# Swapping nanobody side chains against a luciferase domain-containing protein

The target is a luciferase domain-containing protein: MSVSGIARQSMASRVLKQLETWPECRTGTAVCGSGAGVSVGARQILHLHTGNEAELWLTVPLIERMRPALESAQQVALEPHRDWIGIRLDTEDDADLLVALFSLAIRTHDEAEPEPEMSECLAG

The starting nanobody, numbered sequentially along its chain, is: QVQLVESGGGMVQPGGSLRLSCAASGFPFNFFAMSWVRRAPGKGPEWVSTIGGVEGTTYYADSVKGRFTISRDNAKNTLYLQMNSLKPEDTALYYCARLIPTGPYDELMDYWGQGTQVTVSS

A model of the two together, with the target as the first chain:
Amino acid sequence: MSVSGIARQSMASRVLKQLETWPECRTGTAVCGSGAGVSVGARQILHLHTGNEAELWLTVPLIERMRPALESAQQVALEPHRDWIGIRLDTEDDADLLVALFSLAIRTHDEAEPEPEMSECLAG
Amino acid sequence: QVQLVESGGGMVQPGGSLRLSCAASGFPFNFFAMSWVRRAPGKGPEWVSTIGGVEGTTYYADSVKGRFTISRDNAKNTLYLQMNSLKPEDTALYYCARLIPTGPYDELMDYWGQGTQVTVSS
Repeated sequence: MSVSGIARQSMASRVLKQLETWPECRTGTAVCGSGAGVSVGARQILHLHTGNEAELWLTVPLIERMRPALESAQQVALEPHRDWIGIRLDTEDDADLLVALFSLAIRTHDEAEPEPEMSECLAG
Repeated sequence: QVQLVESGGGMVQPGGSLRLSCAASGFPFNFFAMSWVRRAPGKGPEWVSTIGGVEGTTYYADSVKGRFTISRDNAKNTLYLQMNSLKPEDTALYYCARLIPTGPYDELMDYWGQGTQVTVSS
């Protein structure tokens, strides 16, 4: 990494750089127009906004299995009746959590889950 | 800060049993796959067992299948390894490790503890 690369780098940028090395992942502009999106197959399942906010598609069944843990994670935002979660990306630990959840999400989606509704980006 | 602290090791005769524990802190334990790895004297690290995060699927090295059982208690942020029918070749320093995905089917151990010693001697 060059000296300029040691300067303040957003956690979203670090997550994006990591995920673009995954063979089934494609990166691009988020379909909502705000920030980057990460697709698996034909679907964007992750949106990365402004470098410190993300939205990840999980599905209702996965959210319900993980609800106690998701509710206790301070960086995670849940909204009623949504199958997307919000994740604040302030620290490297937050980024690690997002990557772990992303891996779980793509394993769940490979089980022929219904296509997600397009996420509206959080007010930003 | 991620911390992993192993315990429960000791000396035991062949055929005996031990239960190892790994106390995890500093991260949302439920969401991460975890492994046990051991290092015998004079040898490199050997993978022993892995347990998935949410789904809890377990995997074992052939050398321990049927004798060892990996488990986790997500309410207590603790990983366990129940070791039965212990053999002298199970003598090793045992580490628990956190896994982070590096691809759809690939994982990397990014944190581990100091280890706990298991000695099986006649």

Every structure and every change in binding described here comes from prediction, not measurement.

## G103D

What happens when G103, in the nanobody's CDR3, becomes aspartate? The swap is predicted to be tolerated, leaving the candidate level with the starting design, which serves as the reference.

Glycine only grazes the target's W22, whereas aspartate rests against it, and the binder's P104 picks up a contact with target I106. Extra contact does not automatically mean better predicted binding, and the swap is not kept.

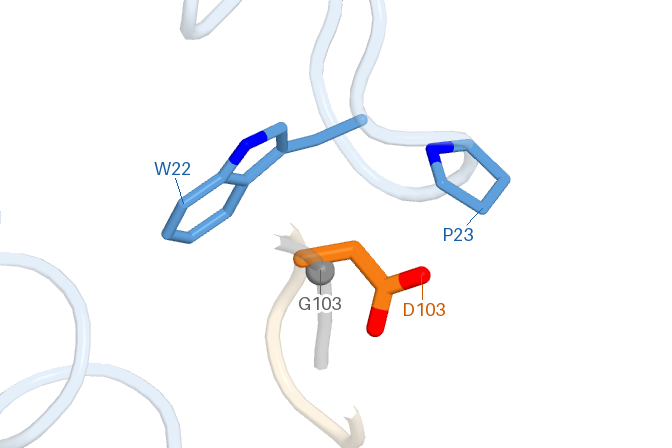
G103D beside target W22 and P23, with the old side chain in gray, the new one in orange and target residues in blue. These views use one predicted model apiece and draw its polar contacts as dashes; the description keeps to bonds found in a majority of the models.

## I100H

How does histidine compare with isoleucine at CDR3 position 100? I100H is expected to leave affinity about where it is.

Isoleucine lies against the target's D96. Histidine keeps that contact and reaches V99 on the same helix, while binder P104 again meets target I106. The position seems to accept either a branched hydrocarbon or a polar ring, and the reference is unchanged.

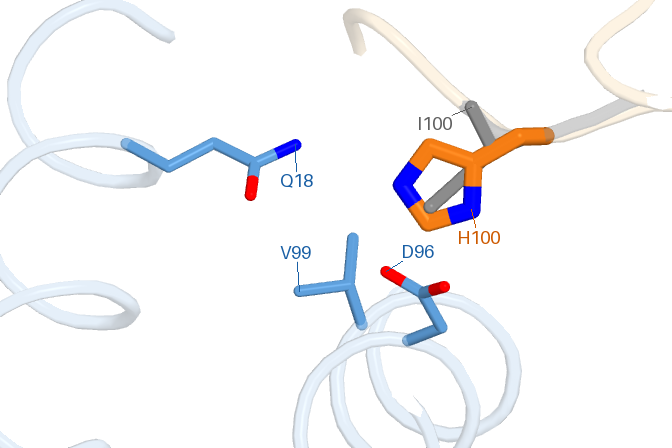
I100H with target Q18, D96 and V99.

## P101Q

What if glutamine replaces the CDR3 proline next door? P101Q is disfavored by the calculation.

Proline nestles among the target's W22, A100 and S103, where a loop meets a helix. With glutamine, the nanobody cannot be placed reliably, so there are no new contacts to read. Plausibly the compact ring both fits this spot and stiffens CDR3, which a flexible polar chain would not do. The reference keeps P101.

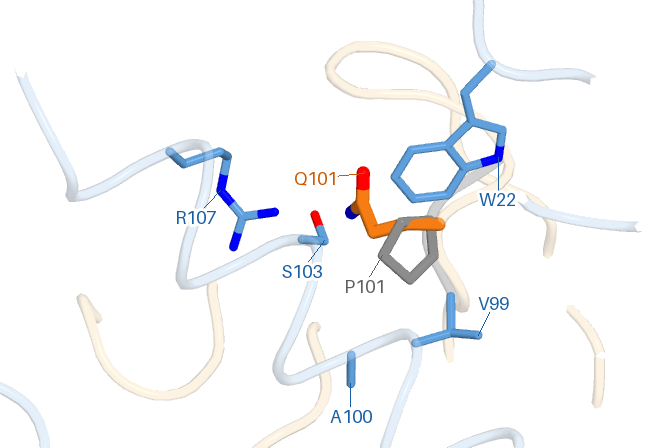
P101Q among target W22, V99, A100, S103 and R107.

## E55G

How much does the side chain of E55, in CDR2, matter? Removing it with E55G is expected to reduce affinity.

Glutamate merely brushes the target's L104 and R107, yet the glycine candidate has no dependable binding arrangement. Such faint contacts do not explain the loss, although the missing charge or a looser loop might contribute. Glutamate stays.

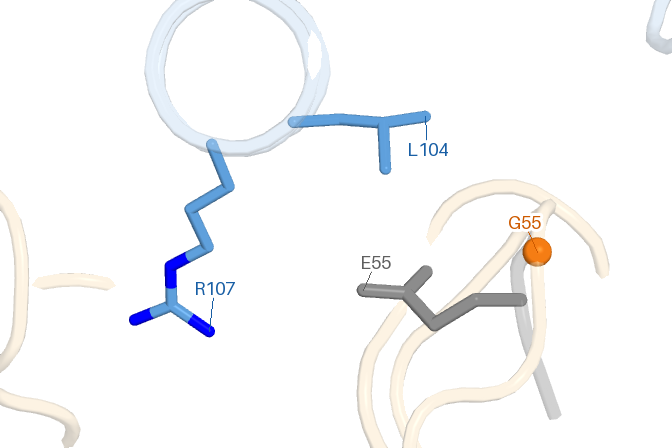
E55G near target L104 and R107.

## N30G

And what does glycine do at position 30, in CDR1? N30G is predicted to be tolerated, with no clear gain or loss.

Asparagine leans on the target's A69, while glycine makes no lasting contact. That interaction therefore appears to be worth little on balance. The starting design remains the reference.

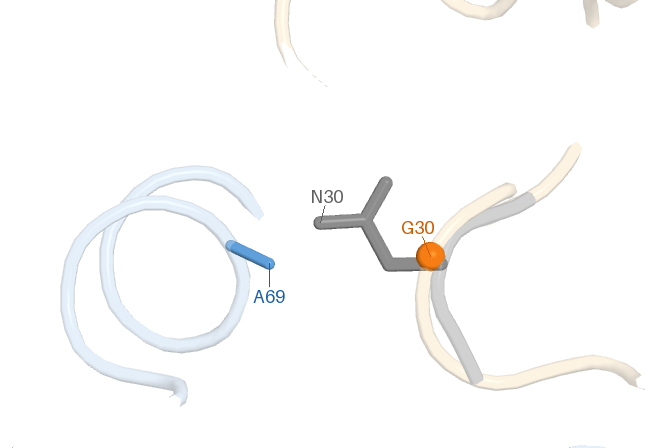
N30G next to target A69.

## F32L

Can leucine stand in for the CDR1 aromatic F32? The calculation treats F32L as roughly neutral.

Phenylalanine spans the target's D96, L97 and A100, but leucine reaches only A100. Binder I100 also leaves target D96, and binder E107 loses its salt bridge to target R107. In return, binder P104 and Y105 meet target I106 and R107 respectively, and the binder's D110 no longer sits near the like charge of target D96. These changes may cancel out. The swap is not carried forward.

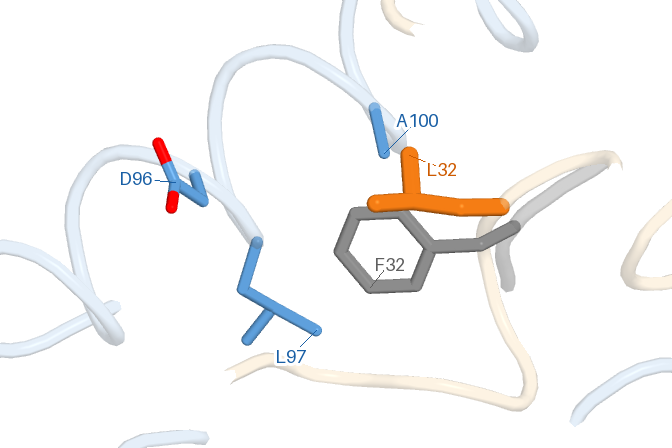
F32L against target D96, L97 and A100.

## F31L + E55A

What comes of pairing leucine at CDR1 position 31 with alanine at CDR2 position 55? F31L + E55A is predicted to be severely damaging.

In the reference, F31 sits in a hydrophobic patch formed by the target's helical residues M66, A69, L70, L97 and L101, while E55 skims target L104 and R107. The candidate yields no trustworthy pose. Leucine may fill the patch poorly, but removing the E55 side chain is already costly by itself, so the blame cannot be assigned. Neither swap is kept.

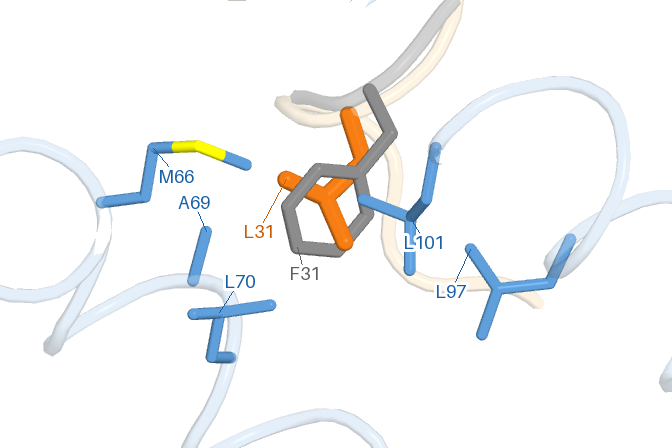
F31L amid target M66, A69, L70, L97 and L101.

## V54F

What follows when V54, in CDR2, grows into phenylalanine? V54F is expected to enhance affinity greatly.

Valine touches the target's M66 and L104, whereas phenylalanine lies against R65 and M66. A broad ring suits both the flexible methionine and the long arginine side chain. Elsewhere, binder F31 now reaches target L104, and binder P104 and Y105 meet target I106 and R107. Those CDR3 contacts also appear with the neutral F32L, so fuller packing around F54 and F31 is the likelier source of the gain. This candidate becomes the reference.

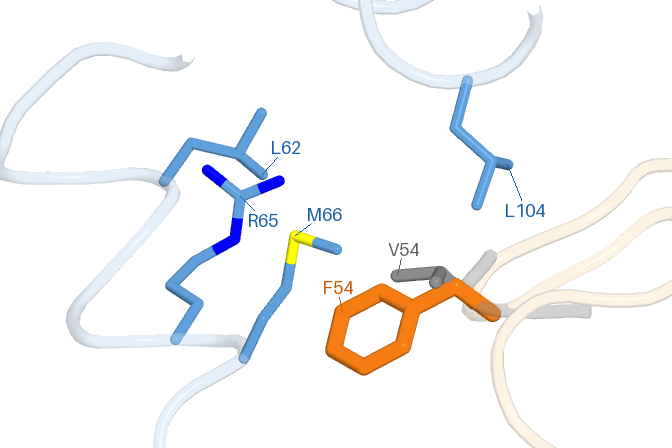
V54F with target L62, R65, M66 and L104.

## E55D

Does it matter if binder E55 keeps its charge but loses a methylene group? The calculation disfavors E55D.

In the new reference, glutamate forms a salt bridge with the target's R65, which the shorter aspartate scarcely reaches. Hydrogen bonds also disappear in CDR3, from the P104 backbone to target R107 and from Y105 to target D110. The charge apparently needs enough length to meet its partner, and E55 is retained.

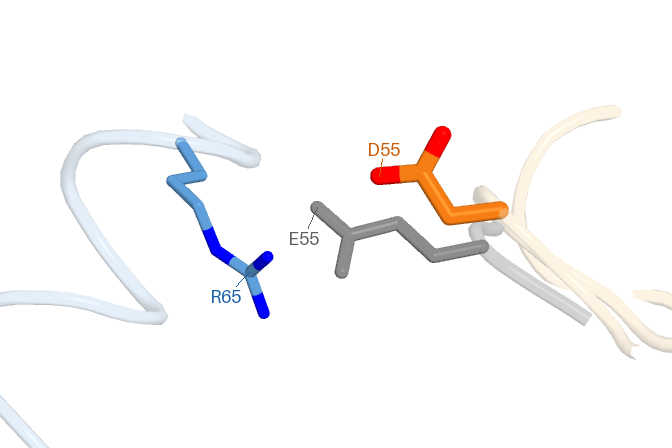
E55D facing target R65.

## F31Y

What does adding a hydroxyl to the binder's F31 do? A large drop in affinity is expected for F31Y.

Phenylalanine is surrounded by target M66, A69, L70, L97, L101 and L104. Tyrosine keeps only L97 and hydrogen-bonds to target Q75, and the nanobody shifts. Binder P28 trades target L97 for D93, binder N30 and F32 lose target A69 and L97 respectively, and binder F54 picks up both. Burying a hydroxyl in this greasy patch probably costs more than the hydrogen bond repays. The reference stands.

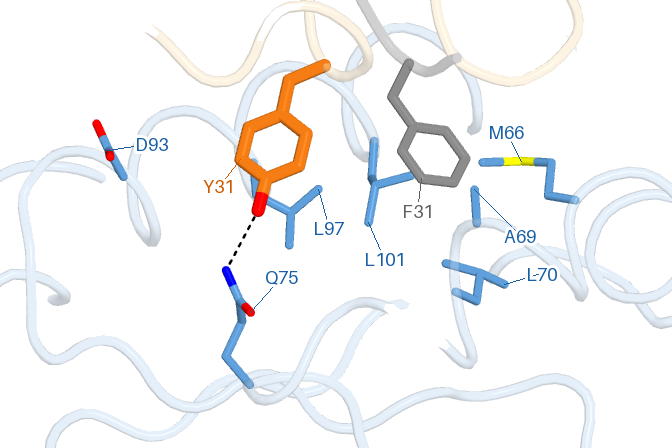
F31Y with target M66, A69, L70, Q75, D93, L97 and L101.

## F32N

How does a small polar residue fare at binder position 32? F32N is strongly disfavored by the calculation.

The ring's contacts with target D96, L97 and A100 vanish, and asparagine establishes nothing stable in their place. Target D96 also loses its salt bridge with binder R98 and its contact with binder I100. Binder F31 slips off target L104, although F54 gains target A69. Since leucine is tolerated in the starting design, the position may need hydrophobic bulk more than aromaticity. F32 stays.

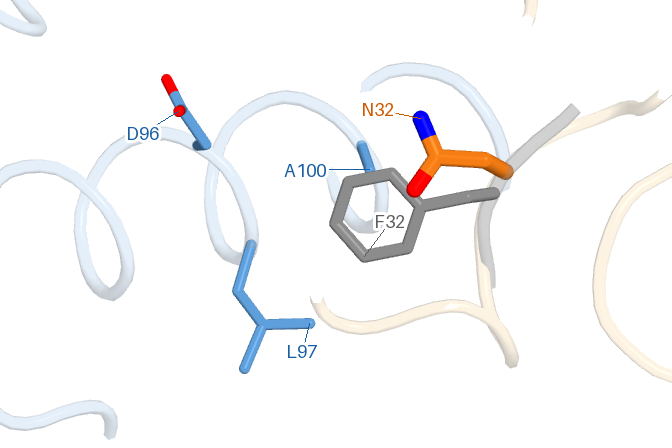
F32N beside target D96, L97 and A100.

## P101F + P104G

What if the CDR3 prolines change together, one to phenylalanine and one to glycine? P101F + P104G is expected to reduce affinity sharply.

In the reference, P101 fits against target W22, V99, A100 and S103, with a backbone hydrogen bond to Q18. Binder P104 contacts target W22, E24 and I106, with backbone hydrogen bonds to S103 and R107. No convincing complex emerges for the candidate. Crowding at 101 and extra flexibility at 104 are both plausible causes, but they cannot be separated here. The pair is set aside.

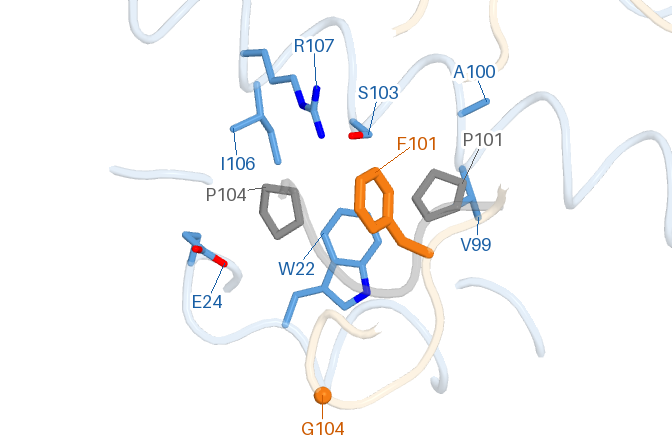
P101F + P104G laid onto the reference pose, with target W22, E24, V99, A100, S103, I106 and R107.

## Y105G

What is the effect of trimming Y105, in CDR3, to glycine? Y105G is predicted to be damaging.

Tyrosine lies along the target's R107 and hydrogen-bonds to the target's D110. Glycine has no persistent contact, and the backbone hydrogen bond between binder P104 and target R107 goes too. The ring may help hold this stretch of loop against the helix, and the reference keeps it.

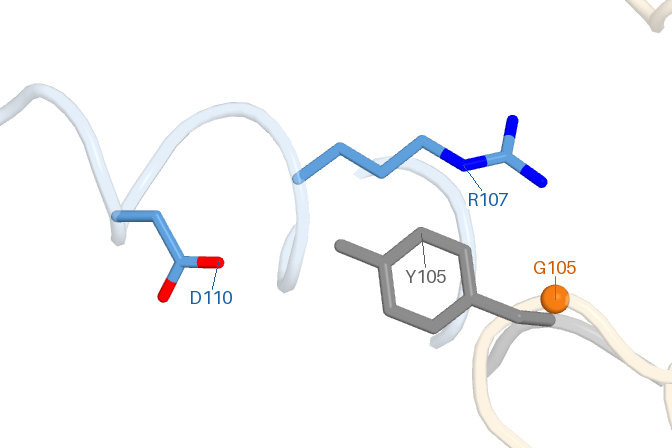
Y105G near target R107 and D110.

## F31S

How does serine serve at binder position 31? The calculation heavily disfavors F31S.

Phenylalanine joins the target helix bearing M66, A69 and L70 to the one bearing L97, L101 and L104. With serine, the nanobody's placement becomes uncertain. A small polar group presumably leaves the patch unfilled, and together with F31Y this suggests a need for a large, wholly nonpolar side chain. The swap is dropped.

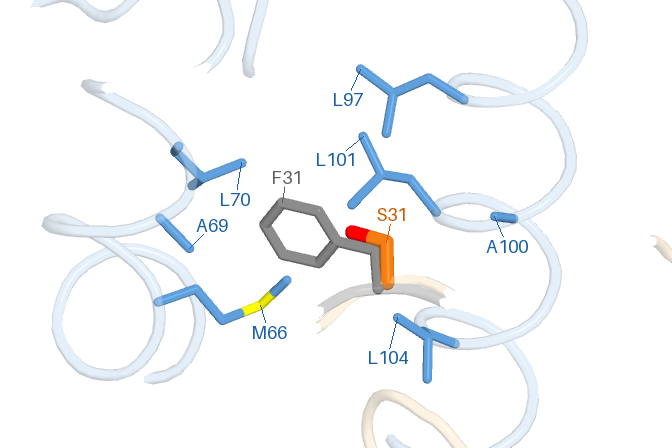
F31S laid onto the reference pose, among target M66, A69, L70, L97, A100, L101 and L104.

## E55I

What about a hydrophobic residue at binder position 55? E55I is predicted to be highly damaging.

Isoleucine cannot reproduce glutamate's salt bridge with target R65, and the candidate finds no well-defined pose. Glycine, aspartate and isoleucine all fall short of glutamate, which suggests that both charge and reach count. The reference is unchanged.

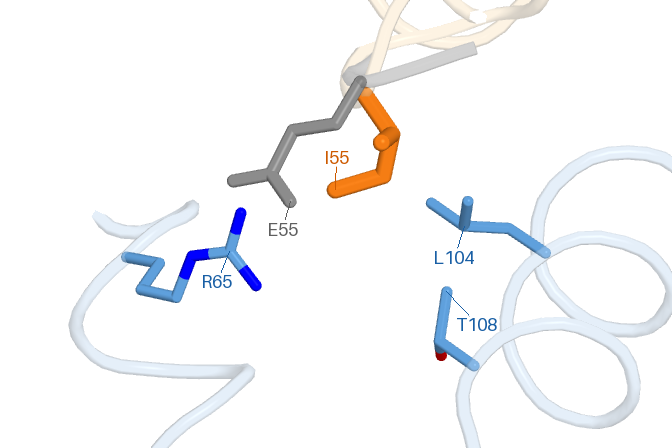
E55I with target R65, L104 and T108.

## F32L + P101L

What results from placing leucine at both 32 in CDR1 and 101 in CDR3? F32L + P101L is expected to reduce affinity substantially.

The original residues share a target helix, F32 covering D96, L97 and A100, and P101 covering V99, A100 and S103 as well as the loop residue W22. The candidate's structure is too uncertain to show what the leucines touch. Earlier single swaps cast suspicion on P101L, but F32L is tested alone only in the starting design, so this remains an inference. Neither is adopted.

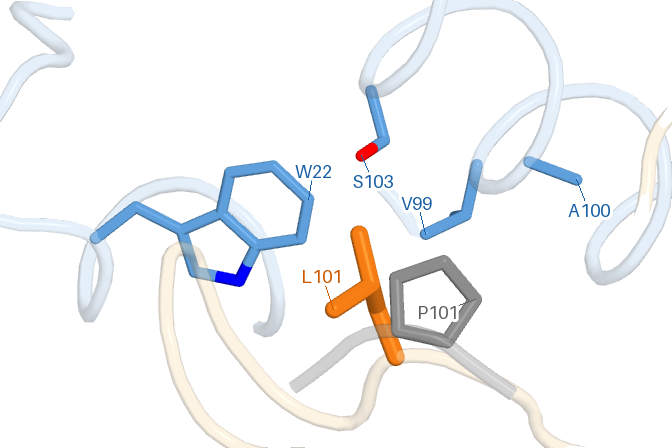
P101L laid onto the reference pose, beside target W22, V99, A100 and S103.

## P28M + P104K

How does the nanobody respond to methionine at 28 in CDR1 and lysine at 104 in CDR3? P28M + P104K is predicted to be advantageous.

Methionine keeps proline's contact with target L97 and extends to A73. Lysine gives up target W22 and the backbone hydrogen bond to S103, but retains E24, I106 and the backbone bond to R107. It adds a backbone bond to target E24, runs alongside R107 and forms a salt bridge with the target's D110. Meanwhile, binder Y105 loses its hold on target R107 and D110.

Longer hydrophobic reach and a new charge pair could each help, and no candidate isolates either. Both swaps join V54F in the reference.

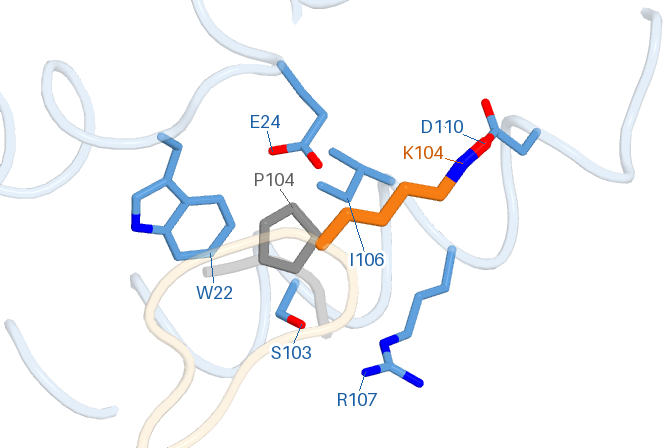
P104K with target W22, E24, S103, I106, R107 and D110.

## N30A

What does alanine do in place of the binder's N30? N30A is favored by the calculation.

Asparagine rests on the target's A69, and alanine only just reaches it, so the contacts do not account for the gain. Perhaps alanine removes a polar group from a nonpolar neighborhood without adding the flexibility of glycine, which is merely neutral in the starting design. The swap is carried into the reference.

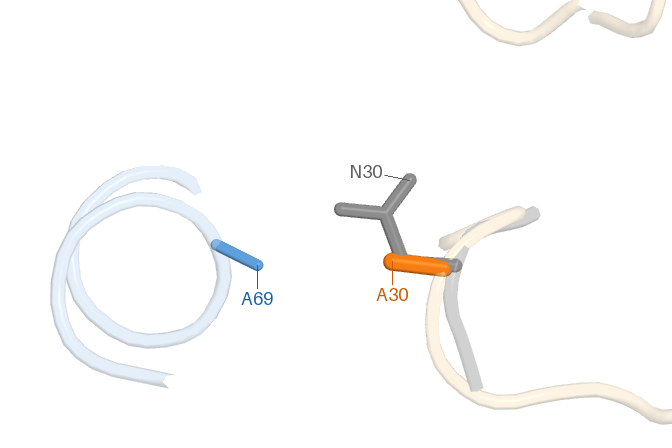
N30A next to target A69.

## P28M + N30A + V54F + P104K

The best design of the series combines these four swaps and is expected to bind far better than the start. Its sequence is: QVQLVESGGGMVQPGGSLRLSCAASGFMFAFFAMSWVRRAPGKGPEWVSTIGGFEGTTYYADSVKGRFTISRDNAKNTLYLQMNSLKPEDTALYYCARLIPTGKYDELMDYWGQGTQVTVSS

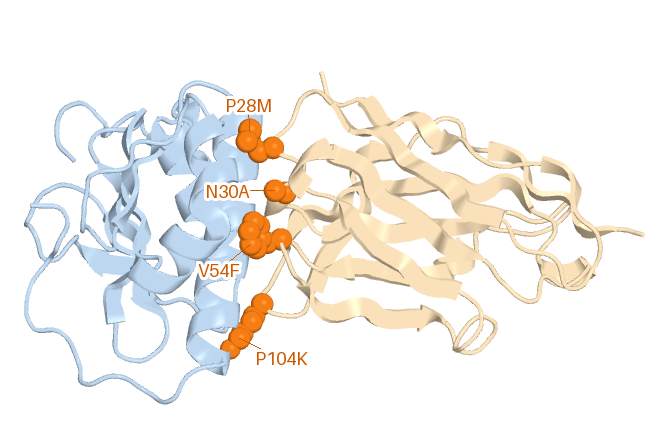
The whole final complex, with the target in pale blue, the nanobody in pale orange and the side chains that differ from the start as orange spheres.

What, then, does this target want from a binder? The final interface is modelled with confidence, and the predictions favor a hydrophobic center. Binder F31 fills the patch around target M66, L70, L97 and L101, F32 supplies nonpolar bulk over target L97 and A100, and F54 sets a ring against target R65 and M66. Nearby, alanine is preferred at binder position 30, and M28 reaches target S72, A73 and L97. In CDR3, compact P101 sits against target W22, to which binder T102 makes a backbone hydrogen bond.

Around that center, the predictions favor long side chains of complementary charge: binder E55 with target R65, binder R98 with target D96, binder E107 with target R107, and binder K104 with target D110. Of these binder positions, only 55 is tested on its own, and K104 is supported only together with M28.

The calculations argue against polar groups at binder positions 31 and 32, shortening or neutralizing E55, replacing P101, and stripping Y105 to glycine, at least while position 104 is proline. They are largely indifferent to the swaps tried at 100 and 103, where added contact brings no predicted gain.